# A minibinder on the Panacea domain of a SocA-like protein

The surface that the binder covers is built from helices and loops, and it mixes aromatic and aliphatic side chains with polar and charged ones. It belongs to an antitoxin SocA-like Panacea domain-containing protein from the Bacteroidota/Chlorobiota group.

The target sequence is: MTIKEKTQAFEFVVFKLINWYKLQNSIIDDTQFNLKNDLNKLKVIKLHFFVSAVNSKTNSLLTVFNNFYAMPYGHVESDIYSNWNKFEFYRIENKNLTILRLNLSENDFALSEKLKSEVSEAIDNLTKINSDLINYNSLQLVELSHKWFSWRSMFSYAKSNYRYSEYIPSNLIIEENKTFELSL

The starting design, a helical minibinder of 63 residues, is: MNRTLDRLLNIFSIEELLYFASREPGPSGNIEDAAEFIAEIFGLDEEERAELRRRFEEYERRR

Here is the predicted structure of the unmutated complex.
């Protein structure tokens, strides 16, 4: 899969995250969303991981987003992160997200119907598990990611070798017990 | 009740926050910009940002 194909798939993930955000916060359209939101860079990075992981035993999202690293702020897909300025539909900044093209539909995204279905099903599943996850702030999302064995094991390995990041084999993500909610 | 900064420092060391800030392409690598970047990302108020800046300065002096 080319970097362009990976970034197109990522922007479809963002599209579904925005729809989730709008529904959960009773935002009626993209113009209202652009006026004020907290769907910022770090939140999107964290939520992208959770979308990629939630159905990973049965779908192919981790073969698409196959370059997750354990970093201080959690799981990060390094190809997406390195190409952050190459997005066509969204500008995702430290404070917020701006939709550059209003009123997009699923047909505007150039990826397979299979991938669209897998992303949509992952979002649906996350919403059923924790409908409030989209509204966690960046710190909560980082705290949650730090509970995952895949992050804890690989980041500990990185630190013991005086590094700040470490590649995460997809099997660690696929096979671990998954959590999508901070405990009380 | 914990302030946002207290929760942040419970998760991250000062070194980790400075590393995180240094990875962004941006205007400068100075401590004031790093503290403002972290404050922006994690929603720290002005008092918390000033305290983070002081902790960054202290860390850099000891290094």
């Amino acid at each position: 899969m080319t970097i362009k194909e990976k970034t197109q798939a990522f922007e479809f993930v963002v599209f579904k995250l925005i729809n989730w955000y709008k529904l959960q916060n009773s935002i009626i359209d993209d113009t209202q969303f652009n006026l004020k939101n907290d769907l910022n860079k770090l939140k999107v990075i964290k939520l992208h991981f959770f979308v990629s992981a939630v159905n990973s035993k049965t779908n192919s999202l981790l073969t698409v987003f196959n370059n997750f690293y354990a970093m201080p702020y959690g799981h990060v897909e390094s190809d997406i992160y390195s190409n952050w300025n190459k997005f066509e539909f969204y500008r995702i900044e430290n404070k917020n997200l701006t939709i550059l093209r209003l009123n997009l539909s699923e047909n505007d995204f150039a990826l397979s119907e299979k991938l669209k279905s897998e992303v949509s099903e992952a979002i649906d599943n996350l919403t059923k598990i924790n409908s409030d996850l989209i509204n966690y702030n960046s710190l909560q999302l980082v705290e949650l990611s730090h509970k995952w064995f895949s992050w804890r094991s690989m980041f500990s390995y990185a630190k013991s070798n005086y590094r700040y990041s470490e590649y995460i084999p997809s099997n660690l993500i696929i096979e671990e017990n998954k959590t999508f909610e901070l405990s009380l | 009740m914990n302030r946002t900064l207290d929760r942040l420092l419970n998760i991250f060391s000062i070194e980790e926050l400075l590393y995180f800030a240094s990875r962004e392409p941006g205007p400068s690598g100075n401590i004031e910009d790093a503290a403002e970047f972290i404050a922006e990302i994690f929603g720290l108020d002005e008092e918390e940002r000033a305290e983070l800046r002081r902790r960054f300065e202290e860390y850099e002096r000891r290094r």

Nothing here is measured: the structures are computed, and each variant is judged by its modelled interface in place of an assay. Every variant is made from the running best and compared with it. The starting design holds that role at first, although it cannot be placed on the target with confidence, so its residues have no dependable contacts.

## Helix 2, the following loop and helix 3

The first variant changes the binder's glutamate 24 to serine, in the loop after helix 2. It ranks lower than the start. A negative charge has given way to a short hydroxyl side chain, but with neither design reliably placed, the loss cannot be traced to a contact.

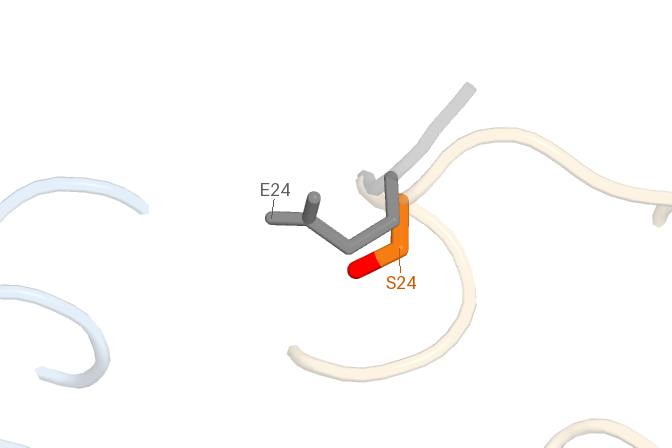
Glutamate 24 to serine, with the old binder laid onto the new pose and no target residue near enough to draw; in the close-ups the old side chain is gray, the new one orange and target residues blue. Only one of the repeated predictions is pictured each time, with dashes for its possible hydrogen bonds; a bond that most other predictions lack is treated as absent in the text.

Within helix 2, phenylalanine 20 to methionine replaces a rigid ring with a flexible hydrophobic chain. The mutation is predicted to be harmless, leaving the ranking about level, and it is not kept. The binder's position remains uncertain.

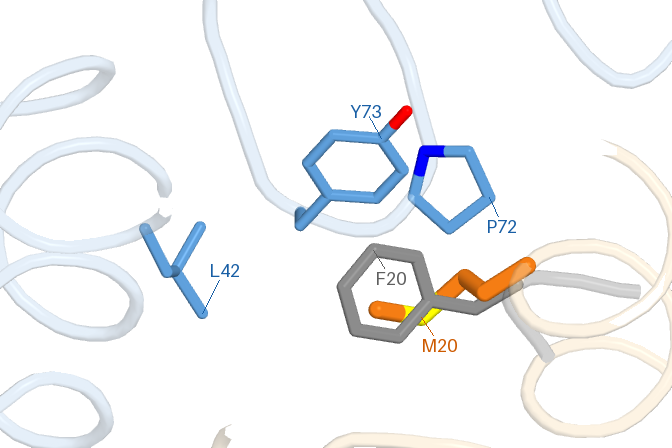
Phenylalanine 20 to methionine, with target Leu42, Pro72 and Tyr73.

Glutamate 40 to lysine reverses a charge on binder helix 3. This is predicted to weaken binding, and no trustworthy pose emerges to show why.

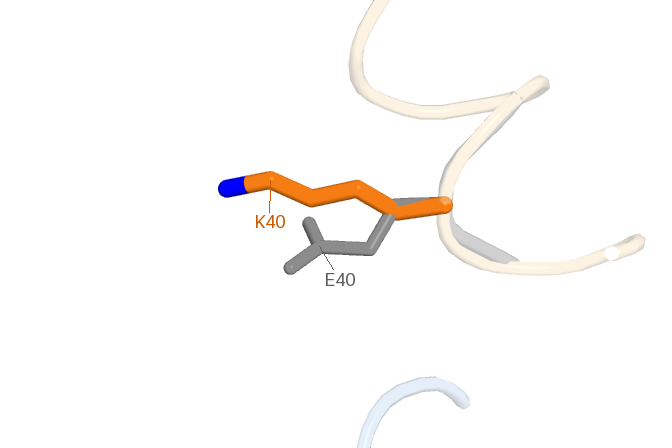
Glutamate 40 to lysine, with the old binder laid onto the new pose and no target residue in range.

The next variant combines tyrosine 19 to valine with phenylalanine 20 to tryptophan, shrinking one helix 2 side chain and enlarging its neighbour. Together they rank lower. The binder still has no settled position, and the blame cannot be assigned to either mutation.

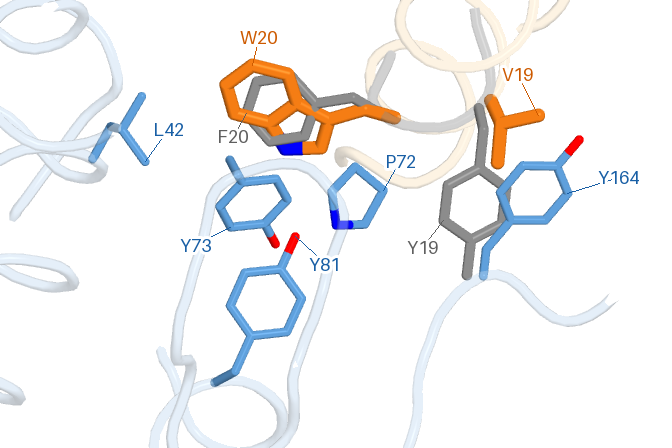
Tyrosine 19 to valine and phenylalanine 20 to tryptophan, with target Leu42, Pro72, Tyr73, Tyr81 and Tyr164.

On helix 3, phenylalanine 42 to alanine strips away an aromatic ring. The variant is predicted to bind more weakly. Lost hydrophobic surface is a plausible cause, though the placement is too doubtful to confirm it.

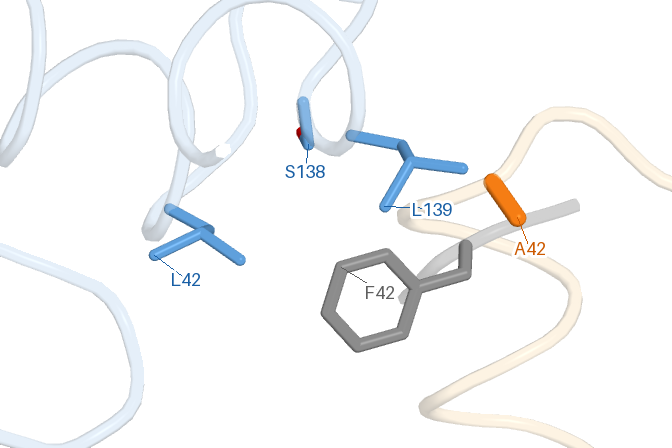
Binder phenylalanine 42 to alanine, with target Leu42, Ser138 and Leu139.

Phenylalanine 42 to tyrosine keeps the ring and adds a hydroxyl. This also ranks lower, again without a reliable pose. Taken with the alanine result, it suggests that the position prefers a side chain that is both large and nonpolar.

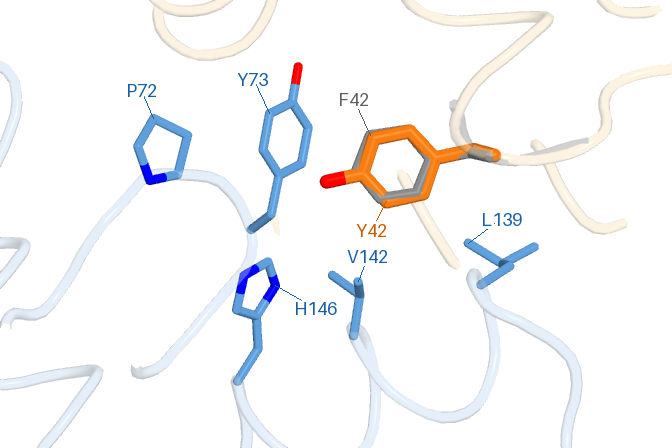
Phenylalanine 42 to tyrosine, with the old binder laid onto the new pose, near target Pro72, Tyr73, Leu139, Val142 and His146.

Glutamate 40 to arginine puts a different positive group on helix 3. The mutation is predicted to be harmful, as lysine was. A positive charge may be unwelcome here, but the binder's placement stays unresolved.

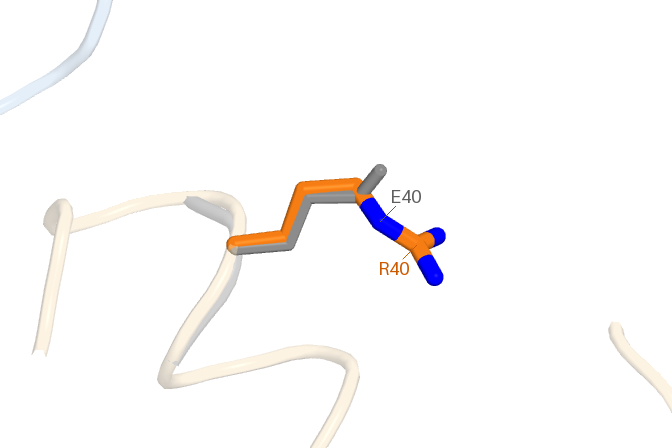
Glutamate 40 to arginine, with the old binder laid onto the new pose and no target residue close by.

One residue along, isoleucine 41 to aspartate exchanges a branched hydrocarbon for a short acid. The variant ranks lower and offers no dependable contacts to explain the drop. The starting design remains the running best.

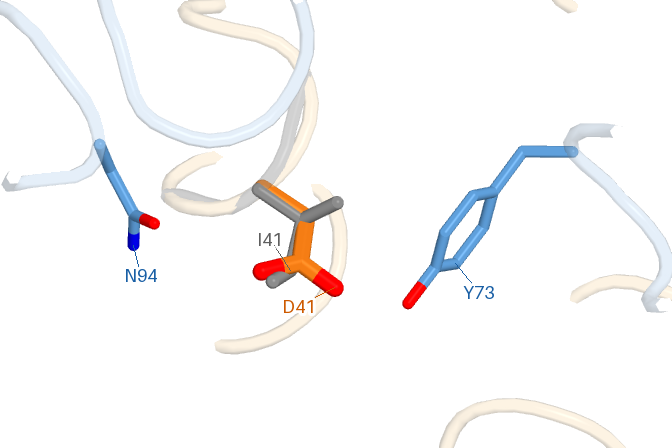
Isoleucine 41 to aspartate, with the old binder laid onto the new pose, near target Tyr73 and Asn94.

Back on helix 2, tyrosine 19 to tryptophan enlarges an aromatic side chain that has no established partner. The modelled interface improves greatly, and this variant becomes the running best. The binder now adopts a confident pose, with Trp19 lying against target Met71, Pro72, Tyr73 and Tyr164. The broad indole ring probably covers this hydrophobic patch more fully than tyrosine can, enough to anchor the binder in one orientation.

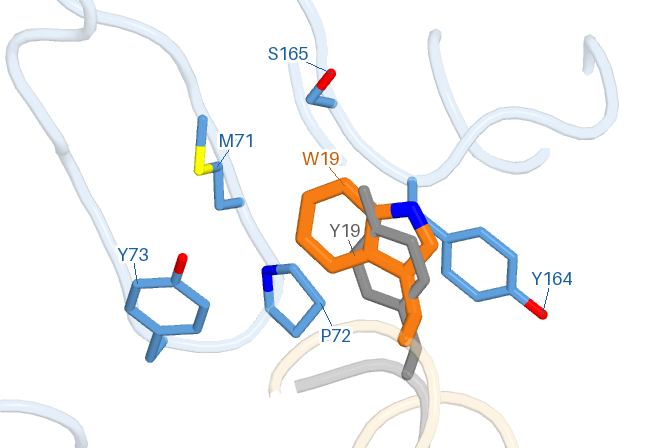
Tyrosine 19 to tryptophan, with target Met71, Pro72, Tyr73, Tyr164 and Ser165.

## The binder's contacts at target Tyr81, Asn94 and Lys95

Arginine 23 to leucine alters a helix 2 residue that rests against target Met71 and Tyr81 in the running best. Predicted binding is much weaker. The binder can no longer be placed with confidence, even though Trp19 is still present. Arginine's long chain and flat, charged tip suit the face of an aromatic ring, and leucine may be too short to stand in for it at target Tyr81.

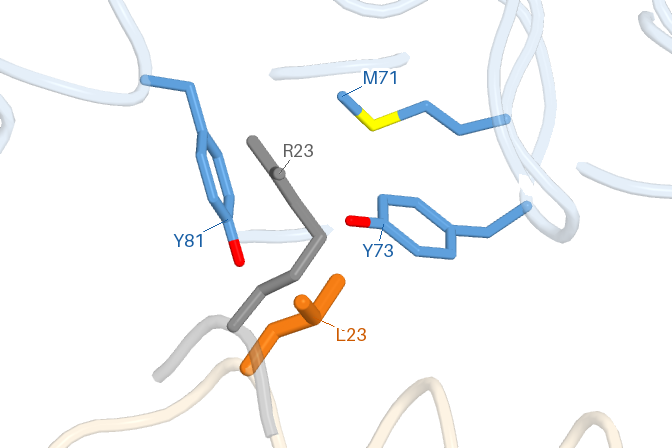
Arginine 23 to leucine, with target Met71, Tyr73 and Tyr81.

Glutamate 40 to aspartate and isoleucine 41 to serine arrive together on helix 3. Beforehand, binder Glu40 hydrogen-bonds to target Asn94 and touches Lys95, while binder Ile41 contacts target Leu42 and makes a backbone hydrogen bond to Ser138. The variant is predicted to bind far more tightly, and both mutations pass into the running best.

Binder Asp40 lies against target Asn94 and Lys95 without the former hydrogen bond. Binder Ser41 gives up the contact with target Leu42, but keeps the backbone hydrogen bond to Ser138 and adds one to target Asn40. Shorter side chains may let the helix settle closer while keeping an acid beside target Lys95, which would also fit the poor showing of lysine and arginine at binder position 40. Shortness cannot be the whole story at position 41, where aspartate ranked lower and its charge may be the obstacle. Neither mutation is tested alone, so the credit belongs to the pair.

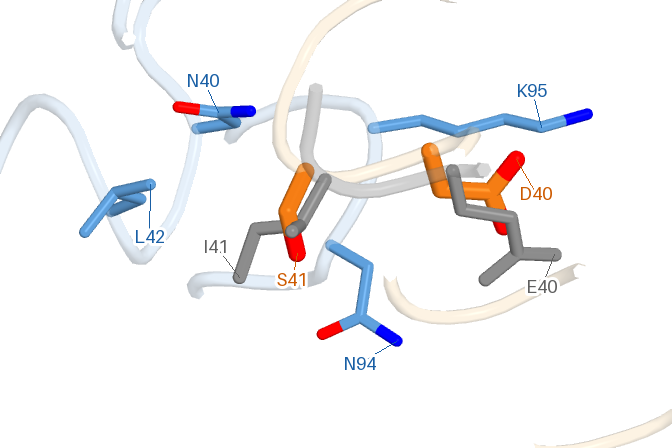
Binder glutamate 40 to aspartate and isoleucine 41 to serine, with target Asn40, Leu42, Asn94 and Lys95.

## Helix 1 and the margins of the interface

Asparagine 2 to leucine is paired with isoleucine 11 to valine. Binder Asn2, in the N-terminal loop, has no persistent contact with the target, whereas Ile11 on helix 1 sits against target Leu139 and Glu143. The modelled interface deteriorates sharply. Leu2 likewise stays clear of the target and Val11 keeps the same partners, so the contacts do not explain the fall. Valine may fill the space less snugly, but its effect cannot be separated from that of Leu2.

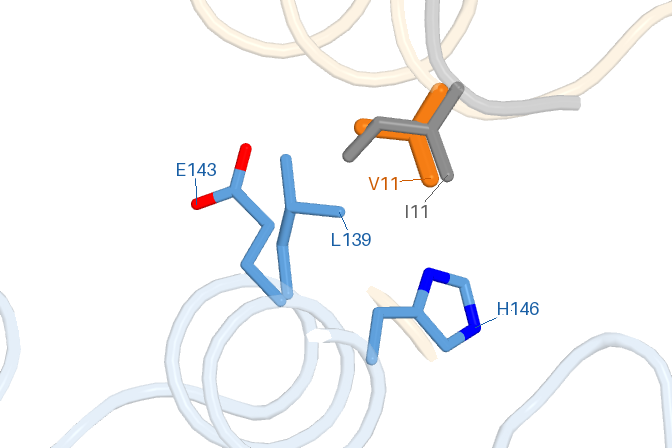
Isoleucine 11 to valine, with target Leu139, Glu143 and His146.

Arginine 23 to leucine is tried again, now in the design carrying Asp40 and Ser41, where the arginine leans on target Tyr81. The variant ranks lower, though the drop is smaller than before and the pose survives. Leu23 contacts target Tyr73 in place of Tyr81; meanwhile binder Trp19 loses Tyr73, and binder Phe12 picks up target His146. Leucine appears unable to reach the arginine's partner and may disturb the packing around the tryptophan.

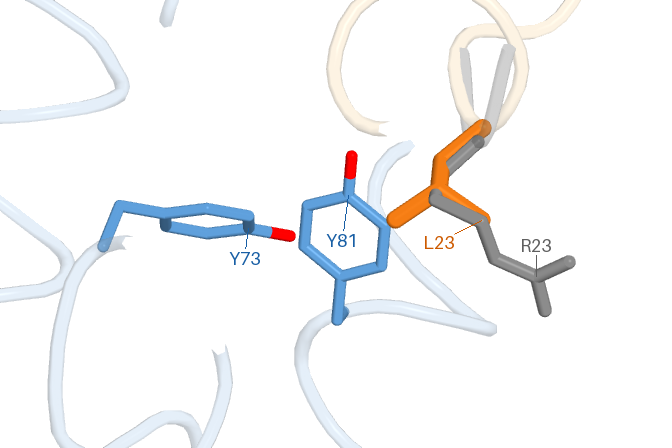
Arginine 23 to leucine, with target Tyr73 and Tyr81.

Glutamate 60 to valine falls on helix 4, at a position that makes no lasting contact with the target. It is predicted to be harmful. Val60 makes none either, so any cause is likely indirect: valine suits helices less well than glutamate and cannot pair with the binder's nearby arginines.

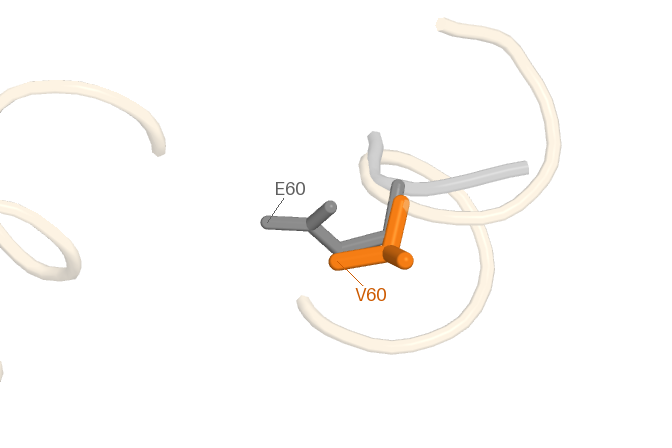
Glutamate 60 to valine, with no target residue near enough to draw.

Glutamate 24 to alanine truncates a loop residue that now forms a salt bridge with target Lys41 and a hydrogen bond with target Tyr81. The mutation is predicted to weaken binding severely. The binder loses its defined position, probably because a methyl group can supply neither interaction. The earlier result with serine is consistent with a need for glutamate's charge and reach.

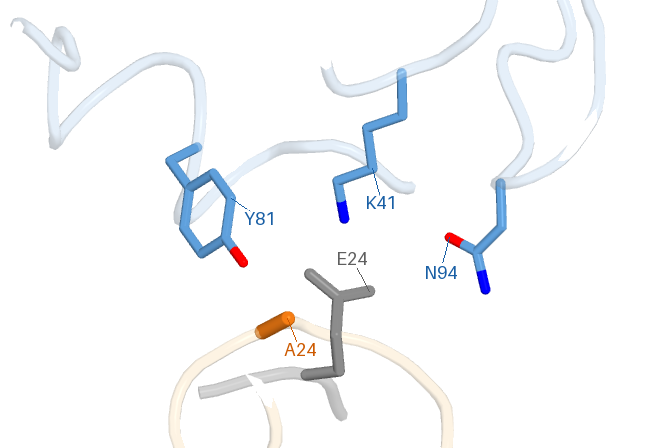
Glutamate 24 to alanine, with the variant laid onto the earlier design's pose, near target Lys41, Tyr81 and Asn94.

In the loop between helices 1 and 2, phenylalanine 12 to leucine replaces a ring that touches target Pro72, Tyr73 and Val142. The variant is predicted to bind more tightly and becomes the running best. Leu12 retains only Pro72, but its neighbours gain: binder Leu8 meets target Leu139, binder Ile11 reaches target Val142, and binder Ser41 touches target Leu42. The smaller side chain seems to relieve crowding and let the surrounding residues close in.

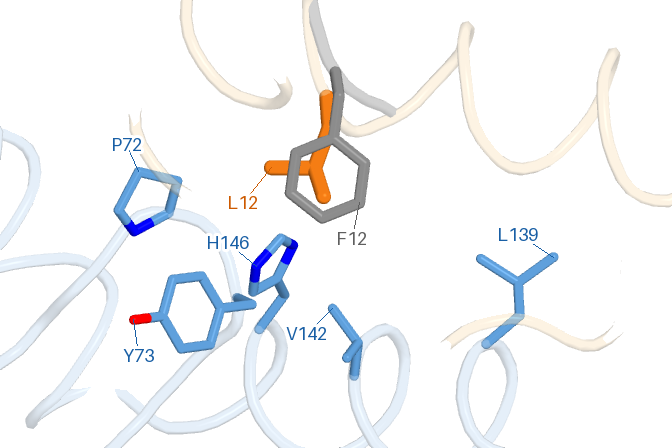
Phenylalanine 12 to leucine, with target Pro72, Tyr73, Leu139, Val142 and His146.

## The interface as a whole

The best design overall carries phenylalanine 12 to leucine, tyrosine 19 to tryptophan, glutamate 40 to aspartate and isoleucine 41 to serine. It ranks far higher than the start, and its interface is predicted with confidence.

Its sequence is: MNRTLDRLLNILSIEELLWFASREPGPSGNIEDAAEFIADSFGLDEEERAELRRRFEEYERRR

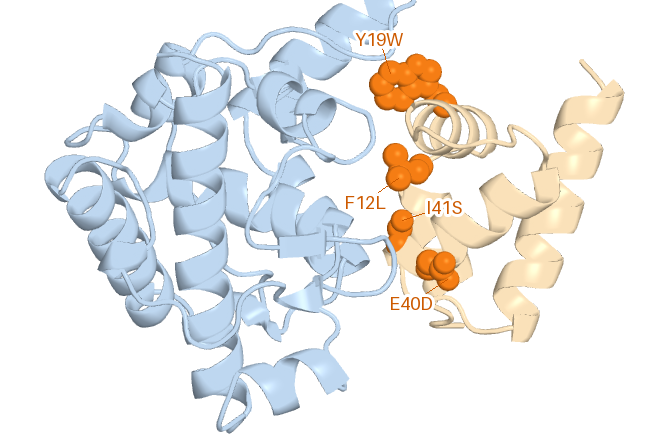
The whole final complex, with the target pale blue, the binder pale orange and the side chains that differ from the start as orange spheres.

The predictions favor a hydrophobic centre anchored by tryptophan at binder position 19, against target Met71, Pro72, Tyr73 and Tyr164. Beside it, binder Phe20 meets target Leu42 and Tyr73, and position 12 does better with leucine than with phenylalanine. Binder Leu8, Ile11 and Phe42 gather around target Leu139, with the latter two also covering Val142.

At the margins, the models favor arginine at binder position 23 against target Tyr81, and glutamate at 24 for target Lys41 and Tyr81. On helix 3 they favor the pairing of Asp40, beside target Asn94 and Lys95, with a small, neutral Ser41. Salt bridges from binder Arg7 to target Glu143 and from binder Glu16 to target Lys159, along with a hydrogen bond from binder Glu15 to target Tyr164, complete the rim, though no variant tests them.

The predictions argue against shortening binder residue 23 or 24, placing valine at 60, or combining Leu2 with Val11. More tentatively, since the evidence comes from designs without a reliable pose, they also advise avoiding a positive charge at binder position 40, aspartate at 41, and alanine or tyrosine in place of Phe42.